The target was a hemerythrin domain-containing protein from Comamonadaceae, with the sequence: MNPTNVPSNPVVDQPLDNFTDCHKGIIAHLDAFSELPALAGNLALAGPLAKDTQAFFQGAVIDHHHEEEKDLFPAVLAASSLGAEYDEVQRIVNQLTAEHREIEAIWRGLEPAVSQLADGKPANIGAVGVASLVQKYHAHARFEEETFLPLSALILGRRDGKMASLGLALHMRHVLRAAKRGLRGS

The starting design was a 64-residue minibinder, with the sequence: MTKEEIIRALKKEFRRLFKAFRNKYESAMSSPDPSPRKLYFFYEDIYTAEKYFVRLIKEIEEEE

A model of the two together, with the target as the first chain:
Amino acid sequence: MNPTNVPSNPVVDQPLDNFTDCHKGIIAHLDAFSELPALAGNLALAGPLAKDTQAFFQGAVIDHHHEEEKDLFPAVLAASSLGAEYDEVQRIVNQLTAEHREIEAIWRGLEPAVSQLADGKPANIGAVGVASLVQKYHAHARFEEETFLPLSALILGRRDGKMASLGLALHMRHVLRAAKRGLRGS
Amino acid sequence: MTKEEIIRALKKEFRRLFKAFRNKYESAMSSPDPSPRKLYFFYEDIYTAEKYFVRLIKEIEEEE
């Protein structure tokens, strides 16, 4: 086979796996976050968990929503056949986008208490709100993985270039993200 | 790194991968019976990839 220097990159080669992989990481962090209300009386244990959750939500969760809304959803809509298929994709995209806003709004309500705990200060974090965020994200990811991602694979897979174009777009966003992390230095 | 240095690095990476992307598609389009419809869709996909990259650059330029 010709040894061209085509990069072997999981995001470029298997772009829909990017979103499933993101969901696994997000769910793991949110499951850890679900323990925070029980730990709030022990600041030595609550502080590090709150700090990790805050950084994770502000970074990884927001980045994931941006990749979906800026890259994935438009790509699938553009590749959809006009009529019933387009209308169904549009309905699902609208639902997923609304769920992103709901999840973000719940987080904004919790964030002041999370920030206080992250600073080692006592705070009343609402267990109901934490449970609601975690449960809504689980349902959101399940709906996307069971309904939208298989539909996306079908639609994007009908033509050779559509999946590849998405993969290239995601790769370039990841290169940008890595460059910004290098600027911050750790 | 300045915004300009980030954009330069992204353009370099995009040109590298876009060349590989084009070569992959040009090879697939070298079938014994290439149709005008296949060529049209090939160029549409090329245009789409460029459009996504331009959009990303604009996002960076609009950040503070």
């Amino acid at each position: 086979m010709n040894p061209t220097n085509v990069p072997s990159n999981p995001v470029v080669d298997q772009p829909l796996d990017n979103f499933t992989d993101c969901h696994k990481g997000i769910i793991a962090h949110l499951d850890a976050f679900s323990e925070l209300p029980a730990l709030a009386g022990n600041l030595a244990l609550a502080g590090p968990l709150a700090k990790d959750t805050q950084a994770f939500f502000q970074g990884a969760v927001i980045d994931h929503h941006h990749e979906e809304e800026k890259d994935l959803f438009p790509a699938v809509l553009a590749a959809s056949s006009l009529g019933a298929e387009y209308d169904e994709v549009q309905r699902i995209v609208n639902q997923l986008t609304a769920e992103h806003r709901e999840i973000e709004a719940i987080w904004r309500g919790l964030e002041p208490a999370v920030s206080q705990l992250a600073d080692g200060k006592p705070a009343n974090i609402g267990a109901v709100g934490v449970a609601s965020l975690v449960q809504k994200y689980h349902a959101h990811a399940r709906f996307e993985e069971e309904t939208f991602l298989p539909l996306s694979a079908l639609i994007l897979g009908r033509r050779d270039g559509k999946m590849a174009s998405l993969g290239l777009a995601l790769h370039m966003r990841h290169v940008l993200r890595a460059a910004k992390r290098g600027l911050r230095g750790s | 790194m300045t915004k300009e240095e980030i954009i330069r690095a992204l353009k370099k990476e995009f040109r590298r991968l876009f060349k590989a992307f084009r070569n992959k598609y040009e090879s697939a389009m070298s079938s014994p019976d290439p149709s005008p419809r296949k060529l049209y869709f090939f160029y549409e996909d090329i245009y789409t990839a460029e459009k996504y990259f331009v959009r990303l650059i604009k996002e960076i330029e609009e950040e503070e």

The site was a largely helical stretch of the target, from Arg159 to Leu183. Its nonpolar middle, including Leu168, Met172 and Leu176, met Leu10, Phe14 and Leu17 of the binder's first helix and Phe53, Leu56 and Ile60 of the second. Acidic binder residues paired with the target's Arg159, Lys162, Arg173 and Lys180. All structures and outcomes described here were computed, and none was confirmed by experiment.

## Mutant L10M

Compared with the starting design, the first baseline, the L10M mutant's predicted affinity was about the same. Leu10, in the first helix, had rested against the target's Met172, Val175 and Leu176. Methionine, also hydrophobic but unbranched, lost Val175 while keeping the others, which apparently sufficed. The edit was not retained.

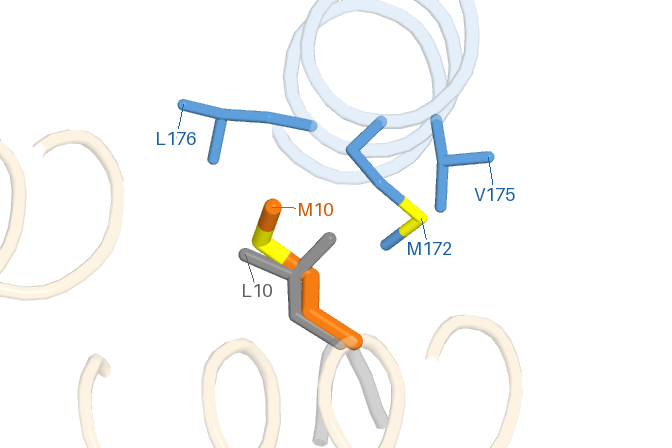
L10M beside target Met172, Val175 and Leu176, with the old side chain in gray, the new one in orange and target residues in blue. Each close-up shows one of several predicted models, with close polar atoms joined by dashes; only those that persist from model to model count as bonds in the text.

## Mutant R16K/Y52K

The binder was altered by R16K/Y52K, and its predicted grip was greatly loosened. Arg16, in the first helix, had no stable target partner, while Tyr52, in the second, lay against the target's Ala169. The mutant could not be placed reliably. A charged lysine may suit that nonpolar contact poorly, but the edits were not separated.

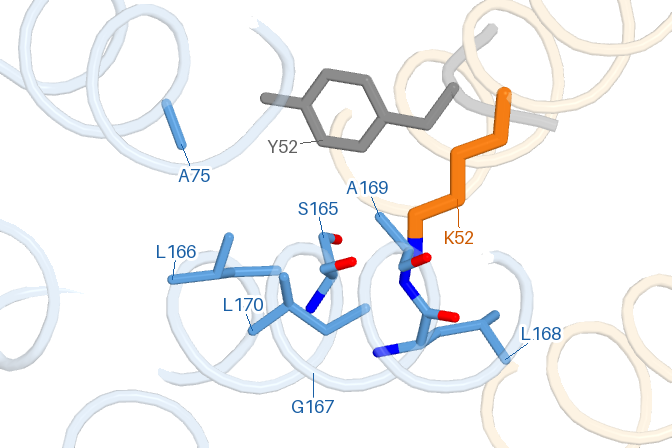
Y52K laid onto the earlier design's pose, near target Ala75, Ser165, Leu168 and Ala169.

## Mutant R16W

With R16W, modelled affinity sank far below the baseline. A bulky aromatic ring replaced a flexible, charged side chain, and no dependable binding arrangement emerged. Since Arg16 had made no lasting contact with the target, the contacts did not explain the loss.

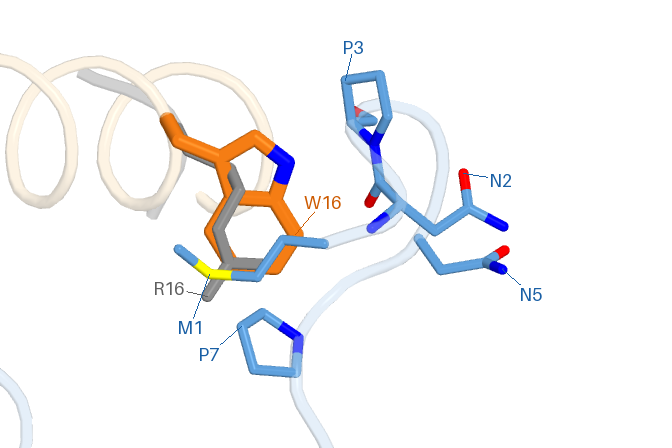
R16W with target Met1, Asn2, Pro3, Asn5 and Pro7.

## Mutant I60P/E63K

The I60P/E63K mutant's computed affinity was much lower than the baseline's, and its placement was uncertain. Ile60 had touched the target's Leu176, and Glu63, in the binder's terminal loop, had formed a salt bridge with Lys180. Proline tends to disrupt helices, and lysine would face a like charge, so either edit could have been responsible.

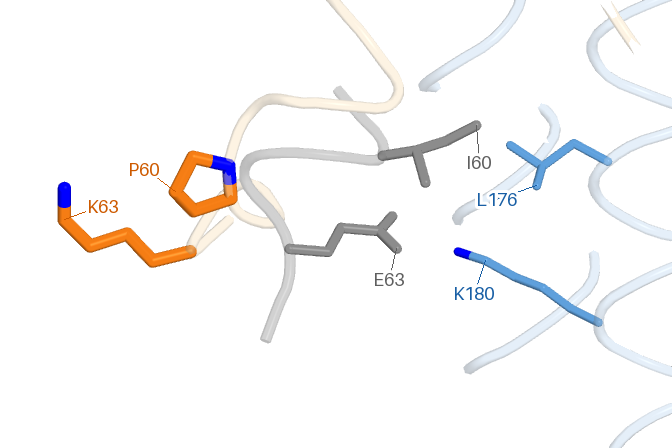
I60P/E63K laid onto the earlier design's pose, beside target Leu176 and Lys180.

## Mutant E13V

Introducing E13V sharply weakened the predicted hold, leaving no trustworthy model of the complex. Glu13, in the first helix, had hydrogen-bonded to the target's His171 while leaning on Met172. Valine is shorter and its side chain cannot form hydrogen bonds, which suggested that this polar link mattered.

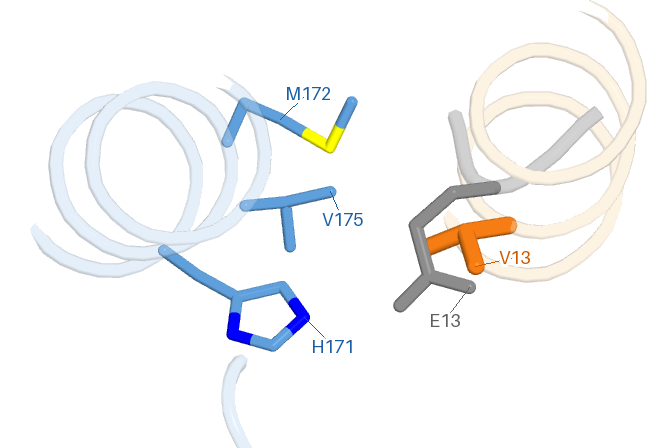
E13V beside target His171, Met172 and Val175.

## Mutant Y52F

Predicted affinity stayed roughly level with the baseline after Y52F. Phenylalanine preserved the tyrosine's contact with the target's Ala169 and also reached Pro74 and Ala75, while the binder's Met1 lost touch with target Leu183. The hydroxyl thus seemed dispensable, but removing it brought no clear benefit, and Tyr52 was kept.

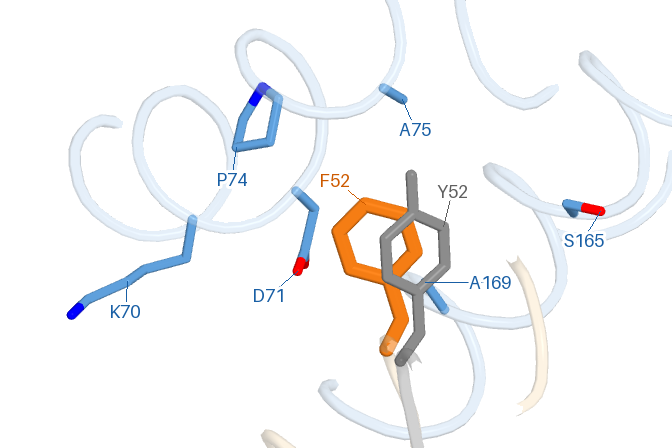
Y52F near target Pro74, Ala75, Ser165 and Ala169.

## Mutant F14L/I60M

For F14L/I60M, computed affinity was lower than the baseline's. Phe14 had covered the target's Leu168 and Met172, whereas the smaller leucine found no steady partner, and Met60 only grazed Leu176. The binder shifted: its Leu10 and Glu13 left Met172, its Phe21 moved from Ala164 to Leu168, its Ile6 reached Lys180, and its Arg37 paired with Asp160. These new contacts apparently did not offset the thinner central packing, although neither edit could be blamed alone.

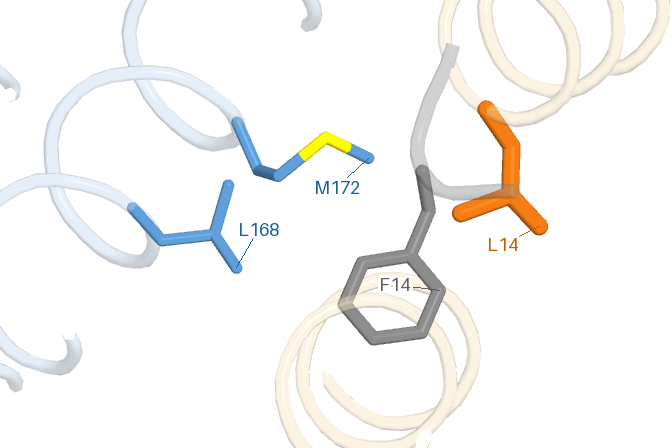
F14L beside target Leu168 and Met172.

## Mutant F53W

The F53W edit loosened the modelled grip severely. Phe53, in the second helix, had lain against the target's Met172, a residue closely surrounded by binder side chains. The larger indole may not have fitted there, though the mutant's position was too uncertain to show a clash.

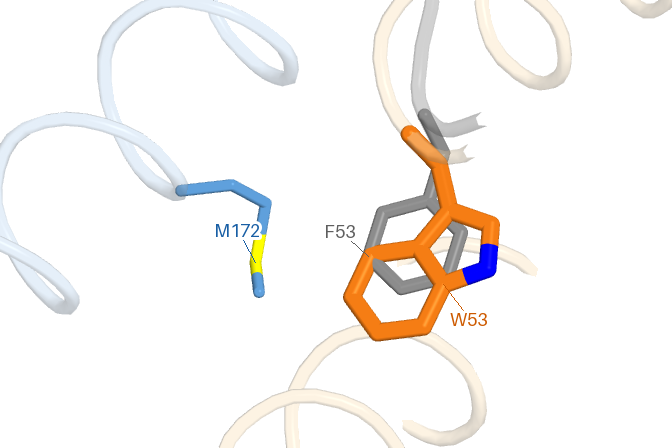
F53W beside target Met172.

## Mutant E13V/D45K

The E13V/D45K mutant's expected affinity fell far below the baseline, with no reliable docking. Asp45, in the second helix, had formed salt bridges with the target's Arg159 and Lys162, touched Gly161 and made a backbone-mediated hydrogen bond with Ser165. Lysine would bring positive charge to this basic patch. However, E13V had caused a large loss by itself, so the cost of D45K remained unknown.

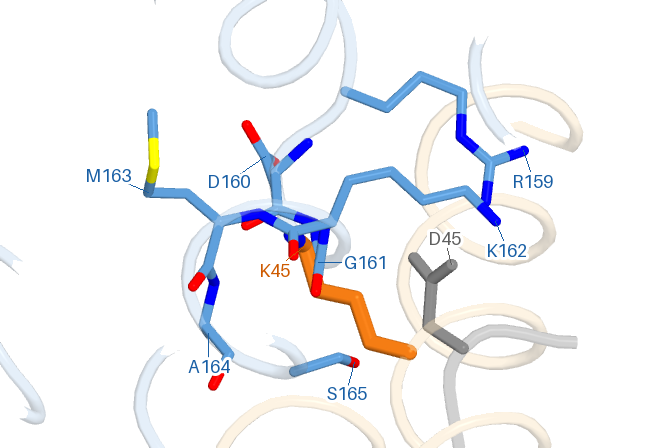
D45K laid onto the earlier design's pose, near target Arg159, Gly161, Lys162 and Ser165.

## Mutant A49L

Relative to the baseline, A49L gave lower predicted affinity. Ala49, in the second helix, had only brushed the target's Ser165 and Leu168. Leucine might have filled a gap there, but the complex was no longer modelled with confidence, suggesting that there was little spare room.

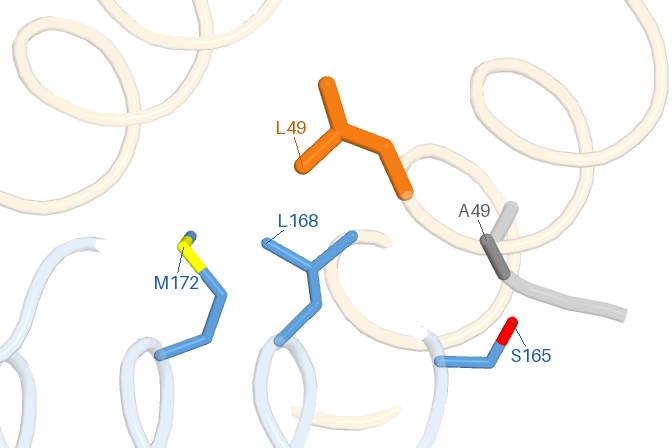
A49L near target Ser165, Leu168 and Met172.

## Mutant E13K/L56I

The binder was altered by E13K/L56I, and its computed hold became far weaker, without a settled orientation. Lysine removed the carboxylate that had engaged the target's His171. Leu56, in the second helix, had spanned target Met172, Arg173 and Leu176, and isoleucine branches closer to the backbone. Either change could have disturbed the interface.

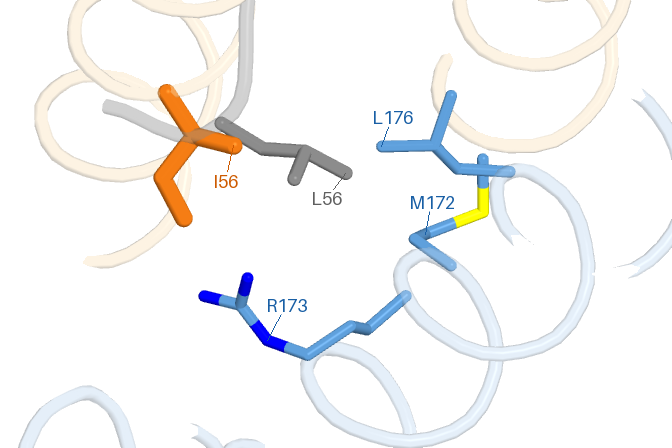
L56I laid onto the earlier design's pose, beside target Met172, Arg173 and Leu176.

## Mutant E59Y/I60L

With E59Y/I60L, predicted affinity dropped well beneath the baseline, and no credible complex emerged. Tyrosine could not reproduce the salt bridge between the binder's Glu59 and the target's Arg173, while leucine reshaped the side chain facing Leu176. The two effects could not be disentangled.

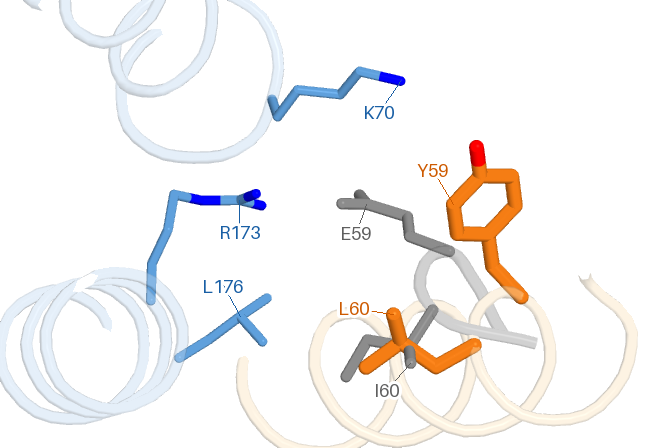
E59Y/I60L laid onto the earlier design's pose, near target Lys70, Arg173 and Leu176.

## Mutant E13K

The E13K mutant's modelled affinity was much lower than the baseline's, and its placement was again unreliable. Lysine is long and polar, but cannot accept a hydrogen bond from the target's His171 as glutamate can. This edit alone was enough for a large loss, so the earlier double mutant revealed little about L56I.

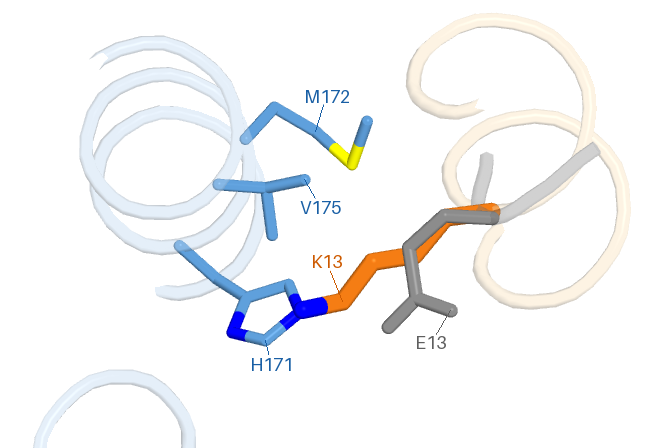
E13K laid onto the earlier design's pose, beside target His171, Met172 and Val175.

## Mutant E13F

Introducing E13F greatly loosened the predicted grip and left the binding geometry unresolved. Phenylalanine offered ample nonpolar surface for the target's Met172 but no comparable hydrogen bond to His171. Valine, lysine and phenylalanine all lack the carboxylate, making its loss the simplest common explanation.

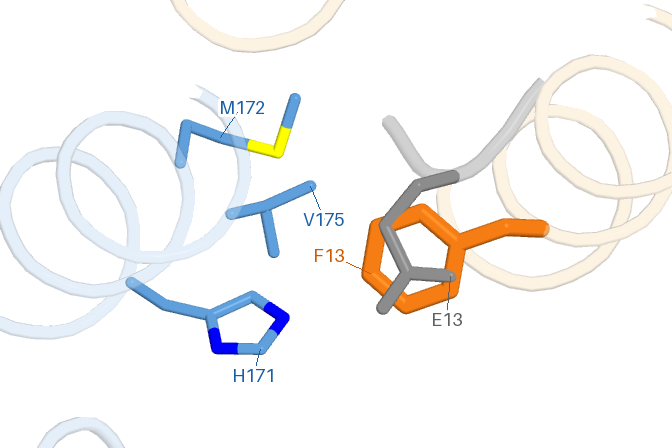
E13F beside target His171, Met172 and Val175.

## Mutant A49K

Expected affinity sank far below the baseline after A49K, and the binder had no well-defined position. Where alanine had lightly met the target's Ser165 and Leu168, lysine added both length and charge. Crowding would account for both edits at this position, and burying a charge might explain why lysine fared worse than leucine.

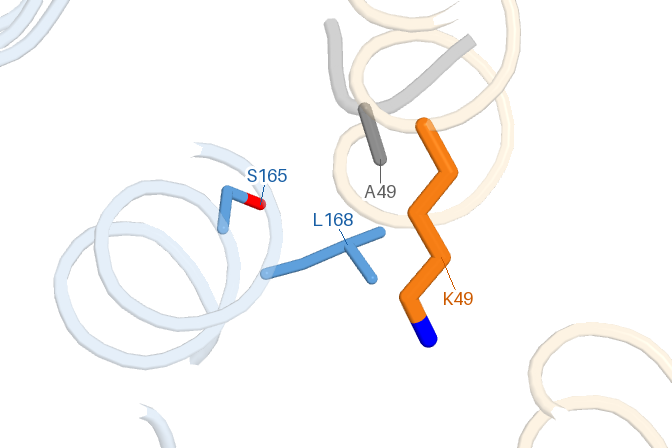
A49K beside target Ser165 and Leu168.

## Mutant L56V

For L56V, computed affinity was far lower than the baseline's, with no convincing arrangement of the two chains. Valine is hydrophobic but shorter than leucine and less favorable in a helix. It probably could not reach across the target's Met172, Arg173 and Leu176 as Leu56 had.

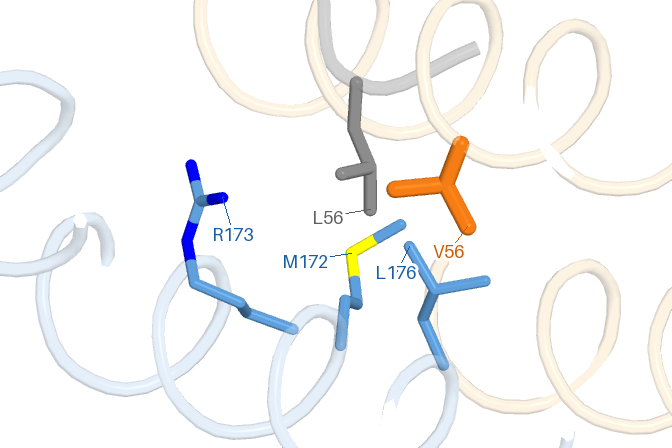
L56V beside target Met172, Arg173 and Leu176.

## Mutant A20K/I60V

The binder was altered by A20K/I60V, and its predicted grip was greatly tightened. Position 20, in the first helix, had no steady target contact as either alanine or lysine. Val60 touched the target's Leu176 as isoleucine had, and the binder's Met1 lost its contact with Leu183. These contacts did not explain the gain, and neither edit was tested alone. Both were carried forward in the new baseline.

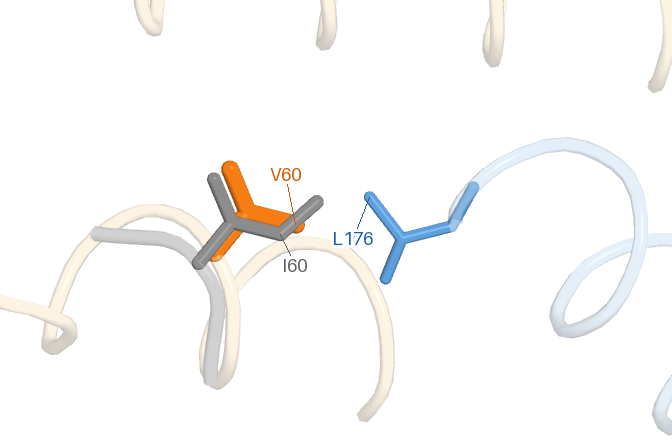
I60V beside target Leu176.

## Mutant Y25R

Adding Y25R raised modelled affinity far above the A20K/I60V baseline. Tyr25, in the first helix, had rested against the target's Asp160 and Gly161. Arginine kept the Gly161 contact and formed a salt bridge with Asp160, while the binder's Phe21 gained contact with Ser165. Giving the exposed acid a positively charged partner probably accounted for the improvement, and the edit was retained.

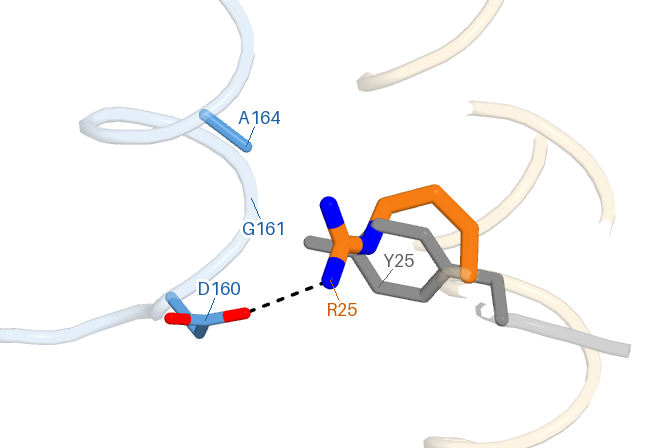
Y25R near target Asp160, Gly161 and Ala164.

## The final design and the target's preferences

The best design overall was A20K/Y25R/I60V, which had a confidently modelled interface and far higher predicted affinity than the starting design. Its sequence was: MTKEEIIRALKKEFRRLFKKFRNKRESAMSSPDPSPRKLYFFYEDIYTAEKYFVRLIKEVEEEE

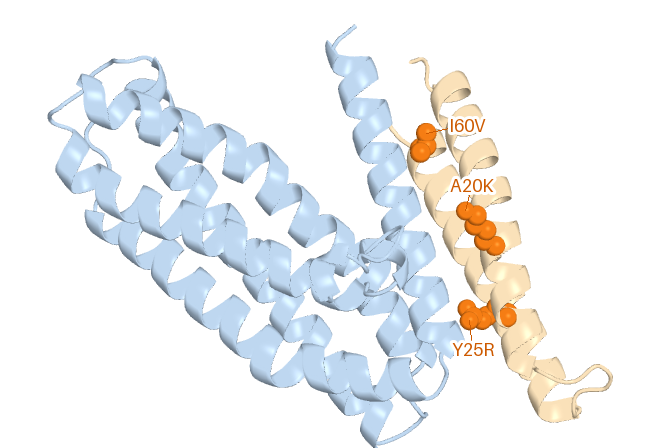
The whole final complex, with the target in pale blue, the binder in pale orange and side chains differing from the start as orange spheres.

The predictions favored a closely fitted hydrophobic center, with the binder's Leu10, Phe14, Leu17, Phe21, Phe53, Leu56 and Val60 covering the target's Leu168, Met172 and Leu176. Methionine was tolerated at binder position 10 and phenylalanine at 52, but position 49 preferred small alanine, 53 phenylalanine over tryptophan, and 56 leucine over valine.

Around this center, the predictions favored matched polar partners, most clearly the binder's Glu13 for target His171 and Arg25 for Asp160. The final design also kept Glu44 and Asp45 by the target's Arg159, Glu59 by Arg173 and Glu63 by Lys180, although their individual worth was never isolated. Lys20 and Val60 were supported only as a pair. The changes most clearly disfavored were replacing Glu13, enlarging Ala49 or Phe53, shortening Leu56, and placing tryptophan at position 16.